The surface this binder covers on the ribonuclease P protein component of a Patescibacteria group organism spans a charged helix face, neighbouring strands bearing hydrophobic side chains, and adjoining loops. The binder is a nanobody, with binding loops CDR1, CDR2 and CDR3.

Target sequence: MFAQKNRLTKDKEFENVFKNGRSSYDKIIGLKITKNGLDYSRFGVLVSNKISKKAVARNKIKRRVRAVIEKIGLDLKPGYDCVAITLAPILERTYQDMEKSLVKHFKKLKTLKQ

Starting binder sequence: QVQLQESGGGLVQPGGSLRLSCAASGFDIDDAILSWVRQAPGEGREWVSYIILAYGKIYYADSVKGRFTIARDNVKNTLYLLMDSLKSDDTAVYYCAREDQSGPIVPYTFRGFVWGQGTQVTVSS

Numbering runs sequentially along each chain rather than by an antibody scheme. Every structure and every shift in binding here is computed, and none has been checked by experiment. Each step mutates the current lead, the best design so far, beginning with the starting binder.

In your opinion, does Glu99Trp push the binder's affinity up or down?

Result: Down, by prediction. Glu99 in CDR3 forms a salt bridge with the target's Lys32. The variant has no reliable pose, but trading that charge partner for a bulky neutral ring is a plausible cause.

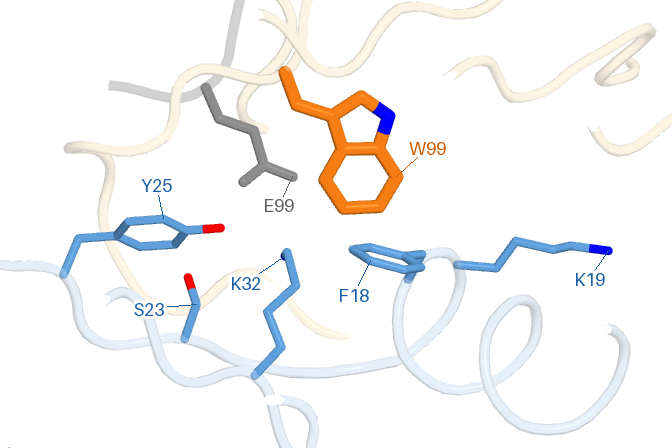
Glu99Trp near target Tyr25 and Lys32, with the old side chain gray, the new one orange and target residues blue. These views use one predicted model apiece and draw its polar contacts as dashes; the discussion ignores those that don't recur across predictions.

Does the binder bind the target better with Tyr55Arg?

Result: No, it is predicted to bind worse. Tyr55 in CDR2 lies against target Leu46, Val47, Ser48 and Ile85 and hydrogen-bonds to the backbone of Leu46 and Thr86. Arginine cannot be placed with confidence, and its charge probably suits this largely hydrophobic patch poorly.

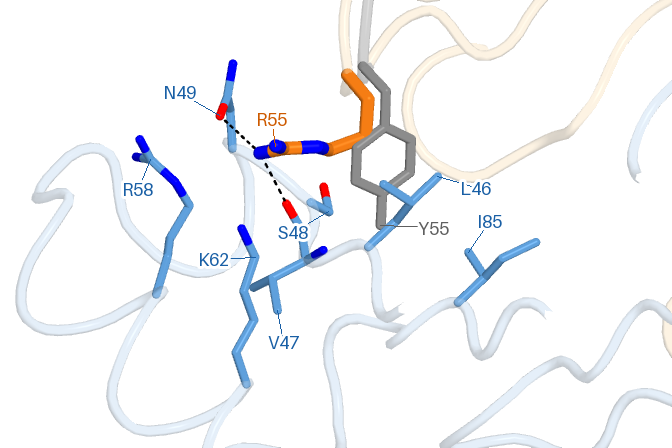
Tyr55Arg near target Leu46, Val47 and Ile85.

How would you rate Asp31Asn/Glu99Asp for binding?

Result: Harmful, most likely, as modelled. Binder Asp31 only grazes target Lys50, whereas Glu99 pairs with target Lys32. Aspartate may be too short to keep that bridge, but the pose is uncertain and the two mutations cannot be separated.

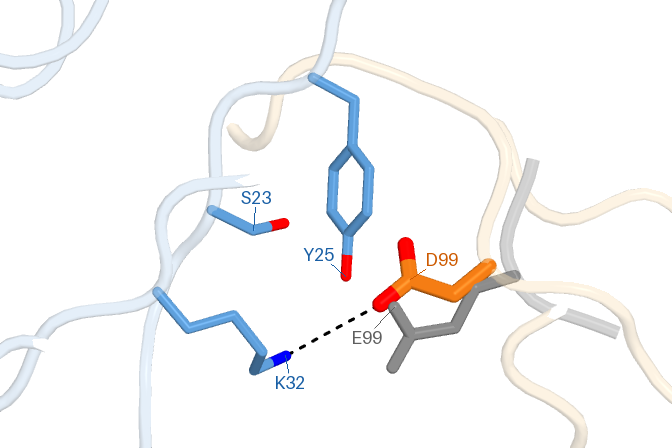
Glu99Asp near target Ser23, Tyr25 and Lys32.

If Lys57Arg goes into the binder, is the complex more or less stable?

Result: About equally stable, by computation. Either side chain forms a salt bridge with target Asp11. Arginine also reaches target Phe14, to no evident benefit, so the current lead keeps lysine.

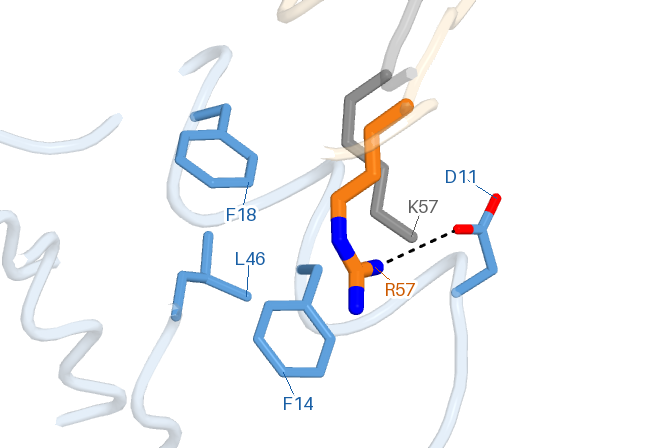
Lys57Arg near target Asp11 and Phe14.

Is the Asp31Trp/Tyr50Glu variant worth pursuing for binding?

Result: No, it is expected to bind worse. Binder Asp31 makes little contact, but Tyr50 rests on target Phe18 and hydrogen-bonds to its backbone and to target Lys32. Losing that ring may be the cost, though no dependable pose emerges and the tryptophan could share the blame.

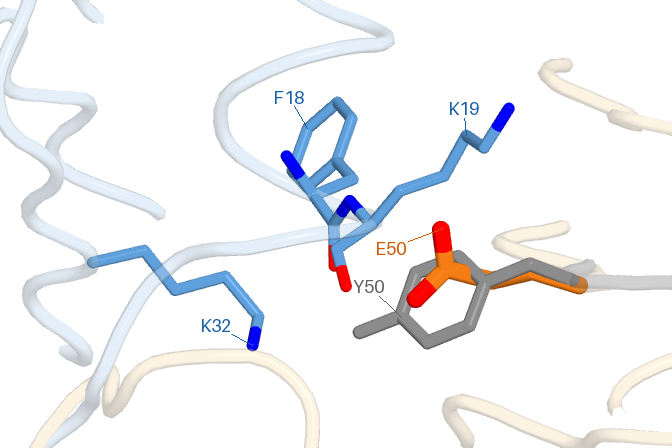
Tyr50Glu, laid onto the earlier design's pose, near target Phe18 and Lys32.

Which way do you think Ile52Leu moves affinity?

Result: Up, by a large predicted margin, and this variant becomes the current lead. Both isomers touch target Phe18, so that contact alone does not explain the gain. Elsewhere, binder Ala54 gains a backbone hydrogen bond with target Asn49, Tyr59 meets target Phe14, and Asp62 pairs with target Lys12, while Tyr50 loses both its hydrogen bonds. Leucine branches farther from the backbone, which may let CDR2 settle differently.

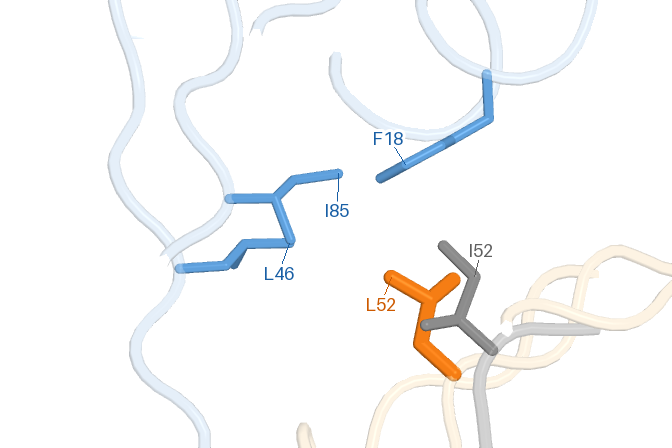
Ile52Leu near target Phe18, Leu46 and Ile85.

Does Val106Trp/Tyr108Phe make the binder bind better?

Result: No, predicted binding is about the same, and neither mutation is kept. Valine only brushes target Gly21, while tryptophan leans on target Arg22. Either ring at 108 merely skims target Lys19 and Asn20, so the hydroxyl seems to matter little.

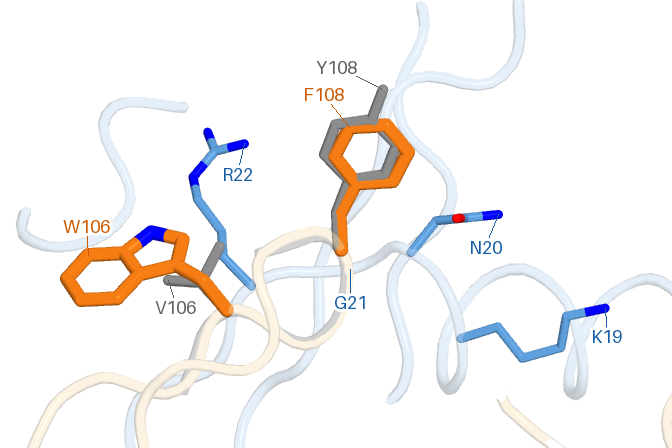
Val106Trp/Tyr108Phe near target Lys19, Asn20, Gly21 and Arg22.

What rating would you give Asp28Lys/Tyr55Gly?

Result: Very harmful, by prediction. Binder Asp28 pairs with target Lys50, which a lysine would tend to repel, and glycine removes the ring that covers the target's Leu46 and Ile85. Either could matter, and the variant yields no trustworthy pose.

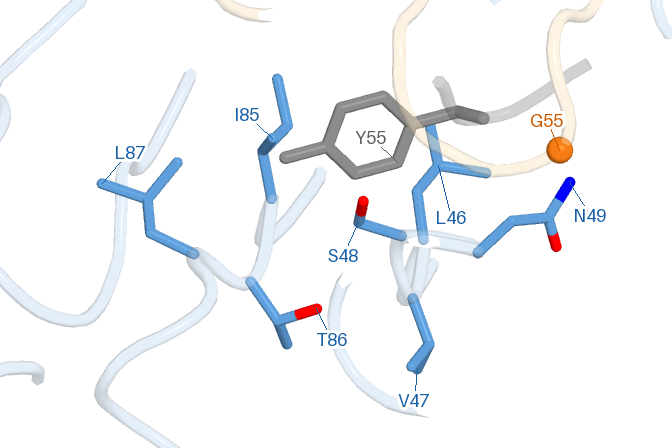
Tyr55Gly, laid onto the earlier design's pose, near target Leu46 and Ile85.

Would Tyr55Phe/Tyr108Arg leave the complex more or less stable?

Result: Less stable, as modelled. Phenylalanine keeps the ring's packing but loses the hydrogen bond to the backbone of target Thr86, while Arg108 gains one to target Asn20. The missing hydroxyl at 55 is the likelier cause, although this pair does not isolate it.

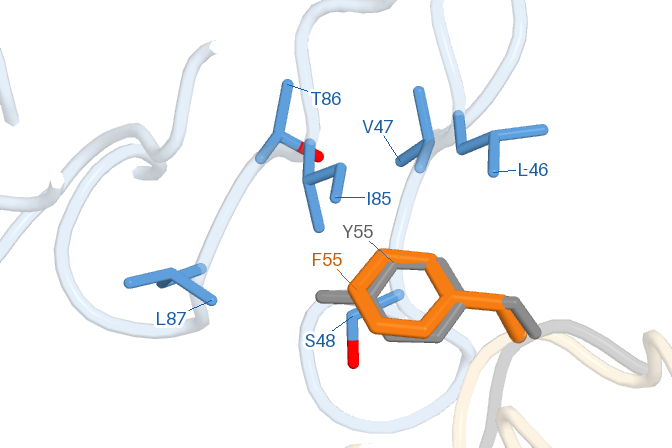
Tyr55Phe near target Leu46, Ile85 and Thr86.

Is Pro107Thr/Tyr108Arg worth taking further?

Result: Yes, it is predicted to bind better, and both mutations join the current lead. Like proline, Thr107 touches target Lys19, but it adds hydrogen bonds to the backbone of target Phe18 and Gly21. Threonine offers a hydroxyl and a backbone NH, both of which proline lacks. Arg108 settles against target Asn20, which tyrosine hardly reaches, so the credit belongs to the pair.

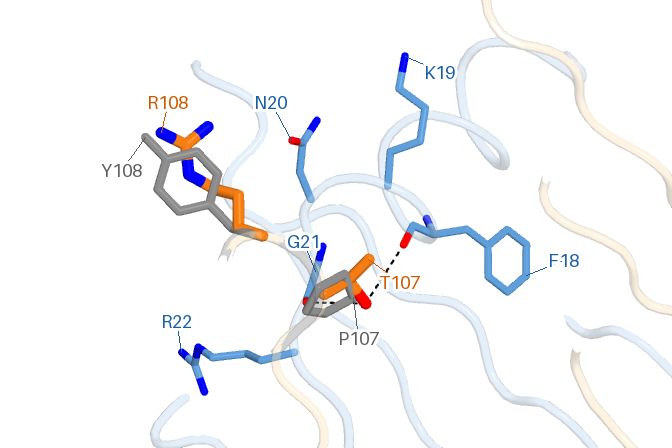
Pro107Thr/Tyr108Arg near target Phe18, Lys19, Asn20 and Gly21.

Would you say Gly103Val raises or lowers affinity?

Result: Neither, it seems from the prediction. Neither residue holds a steady contact with the target from this CDR3 position. Binder Ala54 picks up a contact with target Lys50, but the current lead stays unchanged.

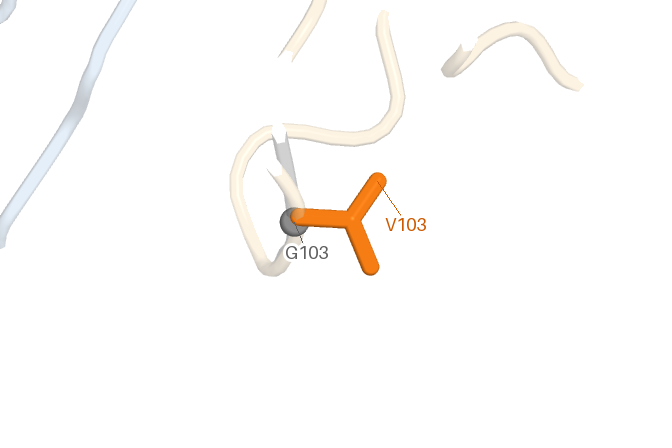
Gly103Val, with no target residue close enough to draw.

Is binding better with Ala54Tyr/Tyr59Asn?

Result: No, it is computed to be far worse. Tyr54 keeps the backbone bond to target Asn49 and touches target Lys50. Binder Tyr59, however, spans the target's Asp11, Phe14, Glu15 and Phe18, of which asparagine retains only Glu15. Uncovering that helix face is a plausible cause, though bulk at 54 may contribute.

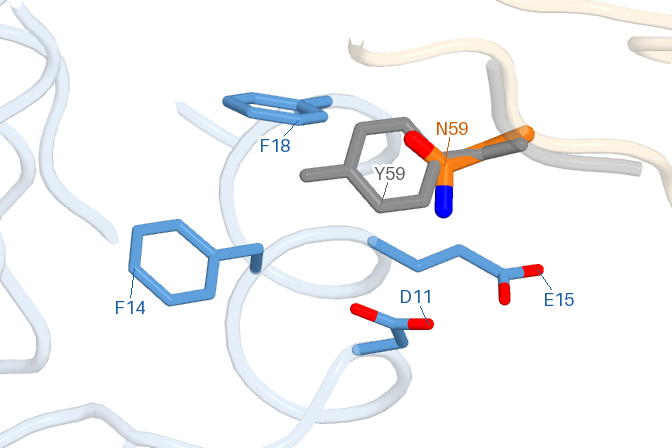
Tyr59Asn near target Asp11, Phe14, Glu15 and Phe18.

How do you judge Gly103Val/Pro104Ile as a change to binding?

Result: Beneficial, most likely, by computation, and both mutations enter the current lead. Pro104 scarcely meets target Ser23, whereas isoleucine nestles against target Ser24, Lys108 and Leu109. Val103 only grazes Ser23 and is neutral on its own, so the added packing at 104 probably supplies the gain.

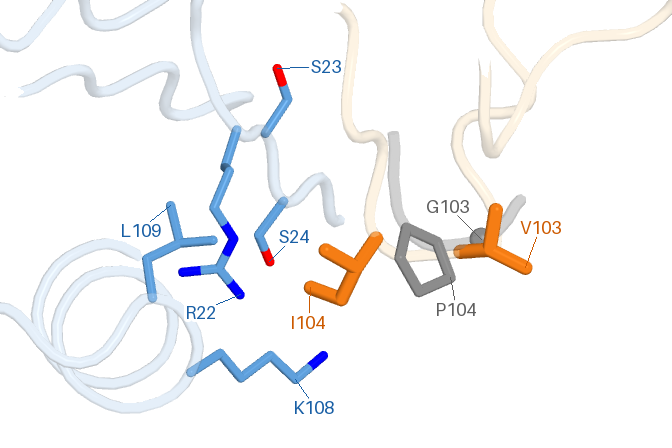
Gly103Val/Pro104Ile near target Ser24, Lys108 and Leu109.

With Lys57His/Ile105Asn, does the complex gain or lose stability?

Result: It is predicted to lose stability. Histidine, mostly uncharged, touches target Leu46 and gives up the salt bridge to target Asp11. Asn105 keeps the backbone bond with target Ser23 and adds another hydrogen bond there, but loses isoleucine's packing against Ser23 and Tyr25. The new contacts apparently do not repay these losses.

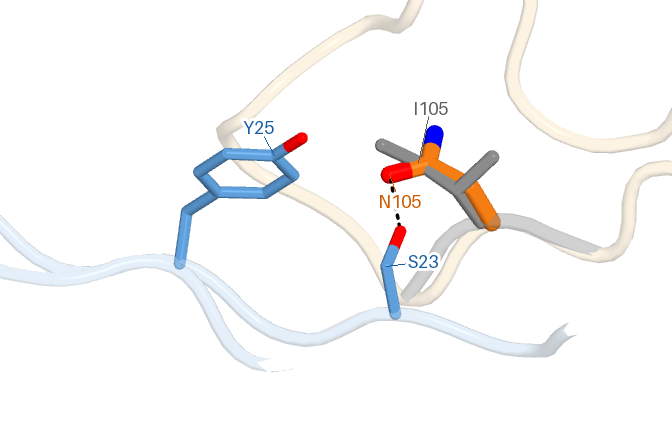
Ile105Asn near target Ser23 and Tyr25.

Does Tyr59Arg/Ile104Tyr deserve pursuing?

Result: No, its modelled binding is worse. Arg59 bridges to target Asp11 but leaves Glu15 and Phe18, and binder Lys57 loses its own bridge, suggesting competition for one carboxylate. Tyr104 keeps target Leu109 and hydrogen-bonds to target Arg22, but abandons Ser24 and Lys108. Either exchange could be responsible.

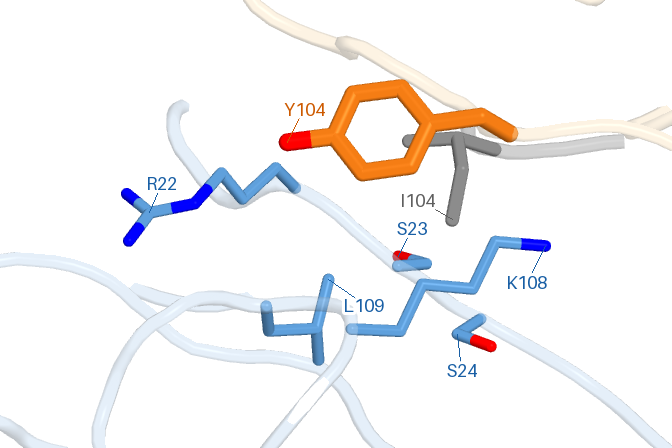
Ile104Tyr near target Arg22, Lys108 and Leu109.

Do you expect Gln101Gly/Ile105Val to send affinity up or down?

Result: Down, according to the prediction. Binder Gln101 and Ile105 both press against target Tyr25. Glycine hardly reaches it, and valine keeps only the backbone bond with target Ser23, so the smaller pair probably leaves that ring less well covered.

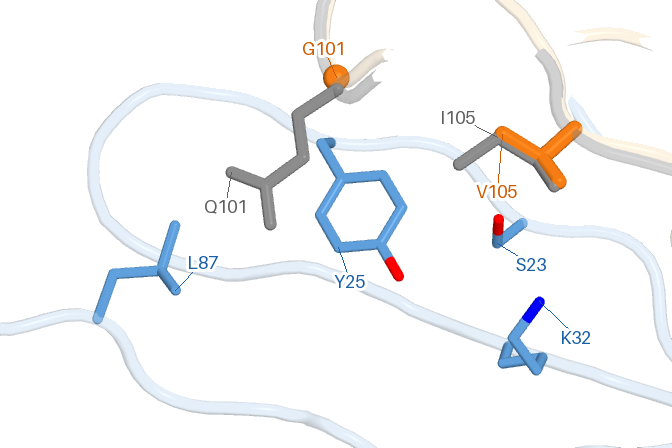
Gln101Gly/Ile105Val near target Ser23 and Tyr25.

The best design overall carries Ile52Leu/Gly103Val/Pro104Ile/Pro107Thr/Tyr108Arg. It is predicted to bind far better than the start, with a confidently modelled interface.

Final binder sequence: QVQLQESGGGLVQPGGSLRLSCAASGFDIDDAILSWVRQAPGEGREWVSYILLAYGKIYYADSVKGRFTIARDNVKNTLYLLMDSLKSDDTAVYYCAREDQSVIIVTRTFRGFVWGQGTQVTVSS

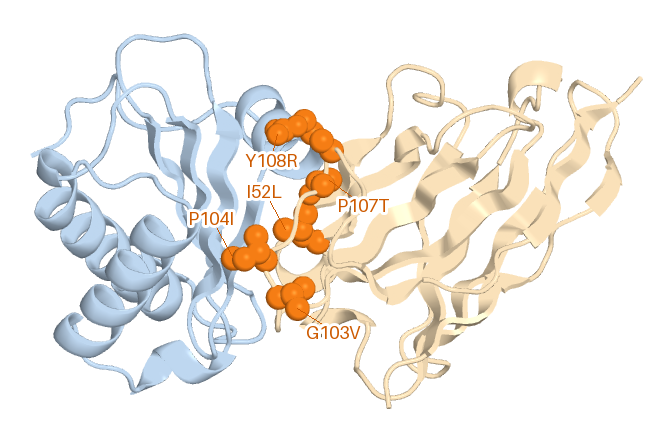
The whole final complex, with the target pale blue, the binder pale orange and side chains that differ from the start as orange spheres.

What, then, does this target want from a binder? In CDR2, the predictions favor leucine at 52 against target Phe18, flanked by tyrosines at 50 and 59 on the same helix. They also favor tyrosine at 55, whose ring covers target Leu46 and Ile85 and whose hydroxyl can reach the backbone.

In CDR3, they favor isoleucine at 104 against target Leu109, Gln101 and Ile105 around target Tyr25, and Thr107 together with Arg108 along the target's Phe18 to Gly21 stretch. The favored charges are complementary: Asp28 facing target Lys50, Glu99 facing target Lys32, and lysine or arginine at 57 facing target Asp11.

The variants to avoid, by these predictions, are those that replace the CDR2 tyrosines, disturb those salt bridges or shrink the side chains around target Tyr25. Extra bulk at binder positions 103 or 106 shows no clear benefit of its own.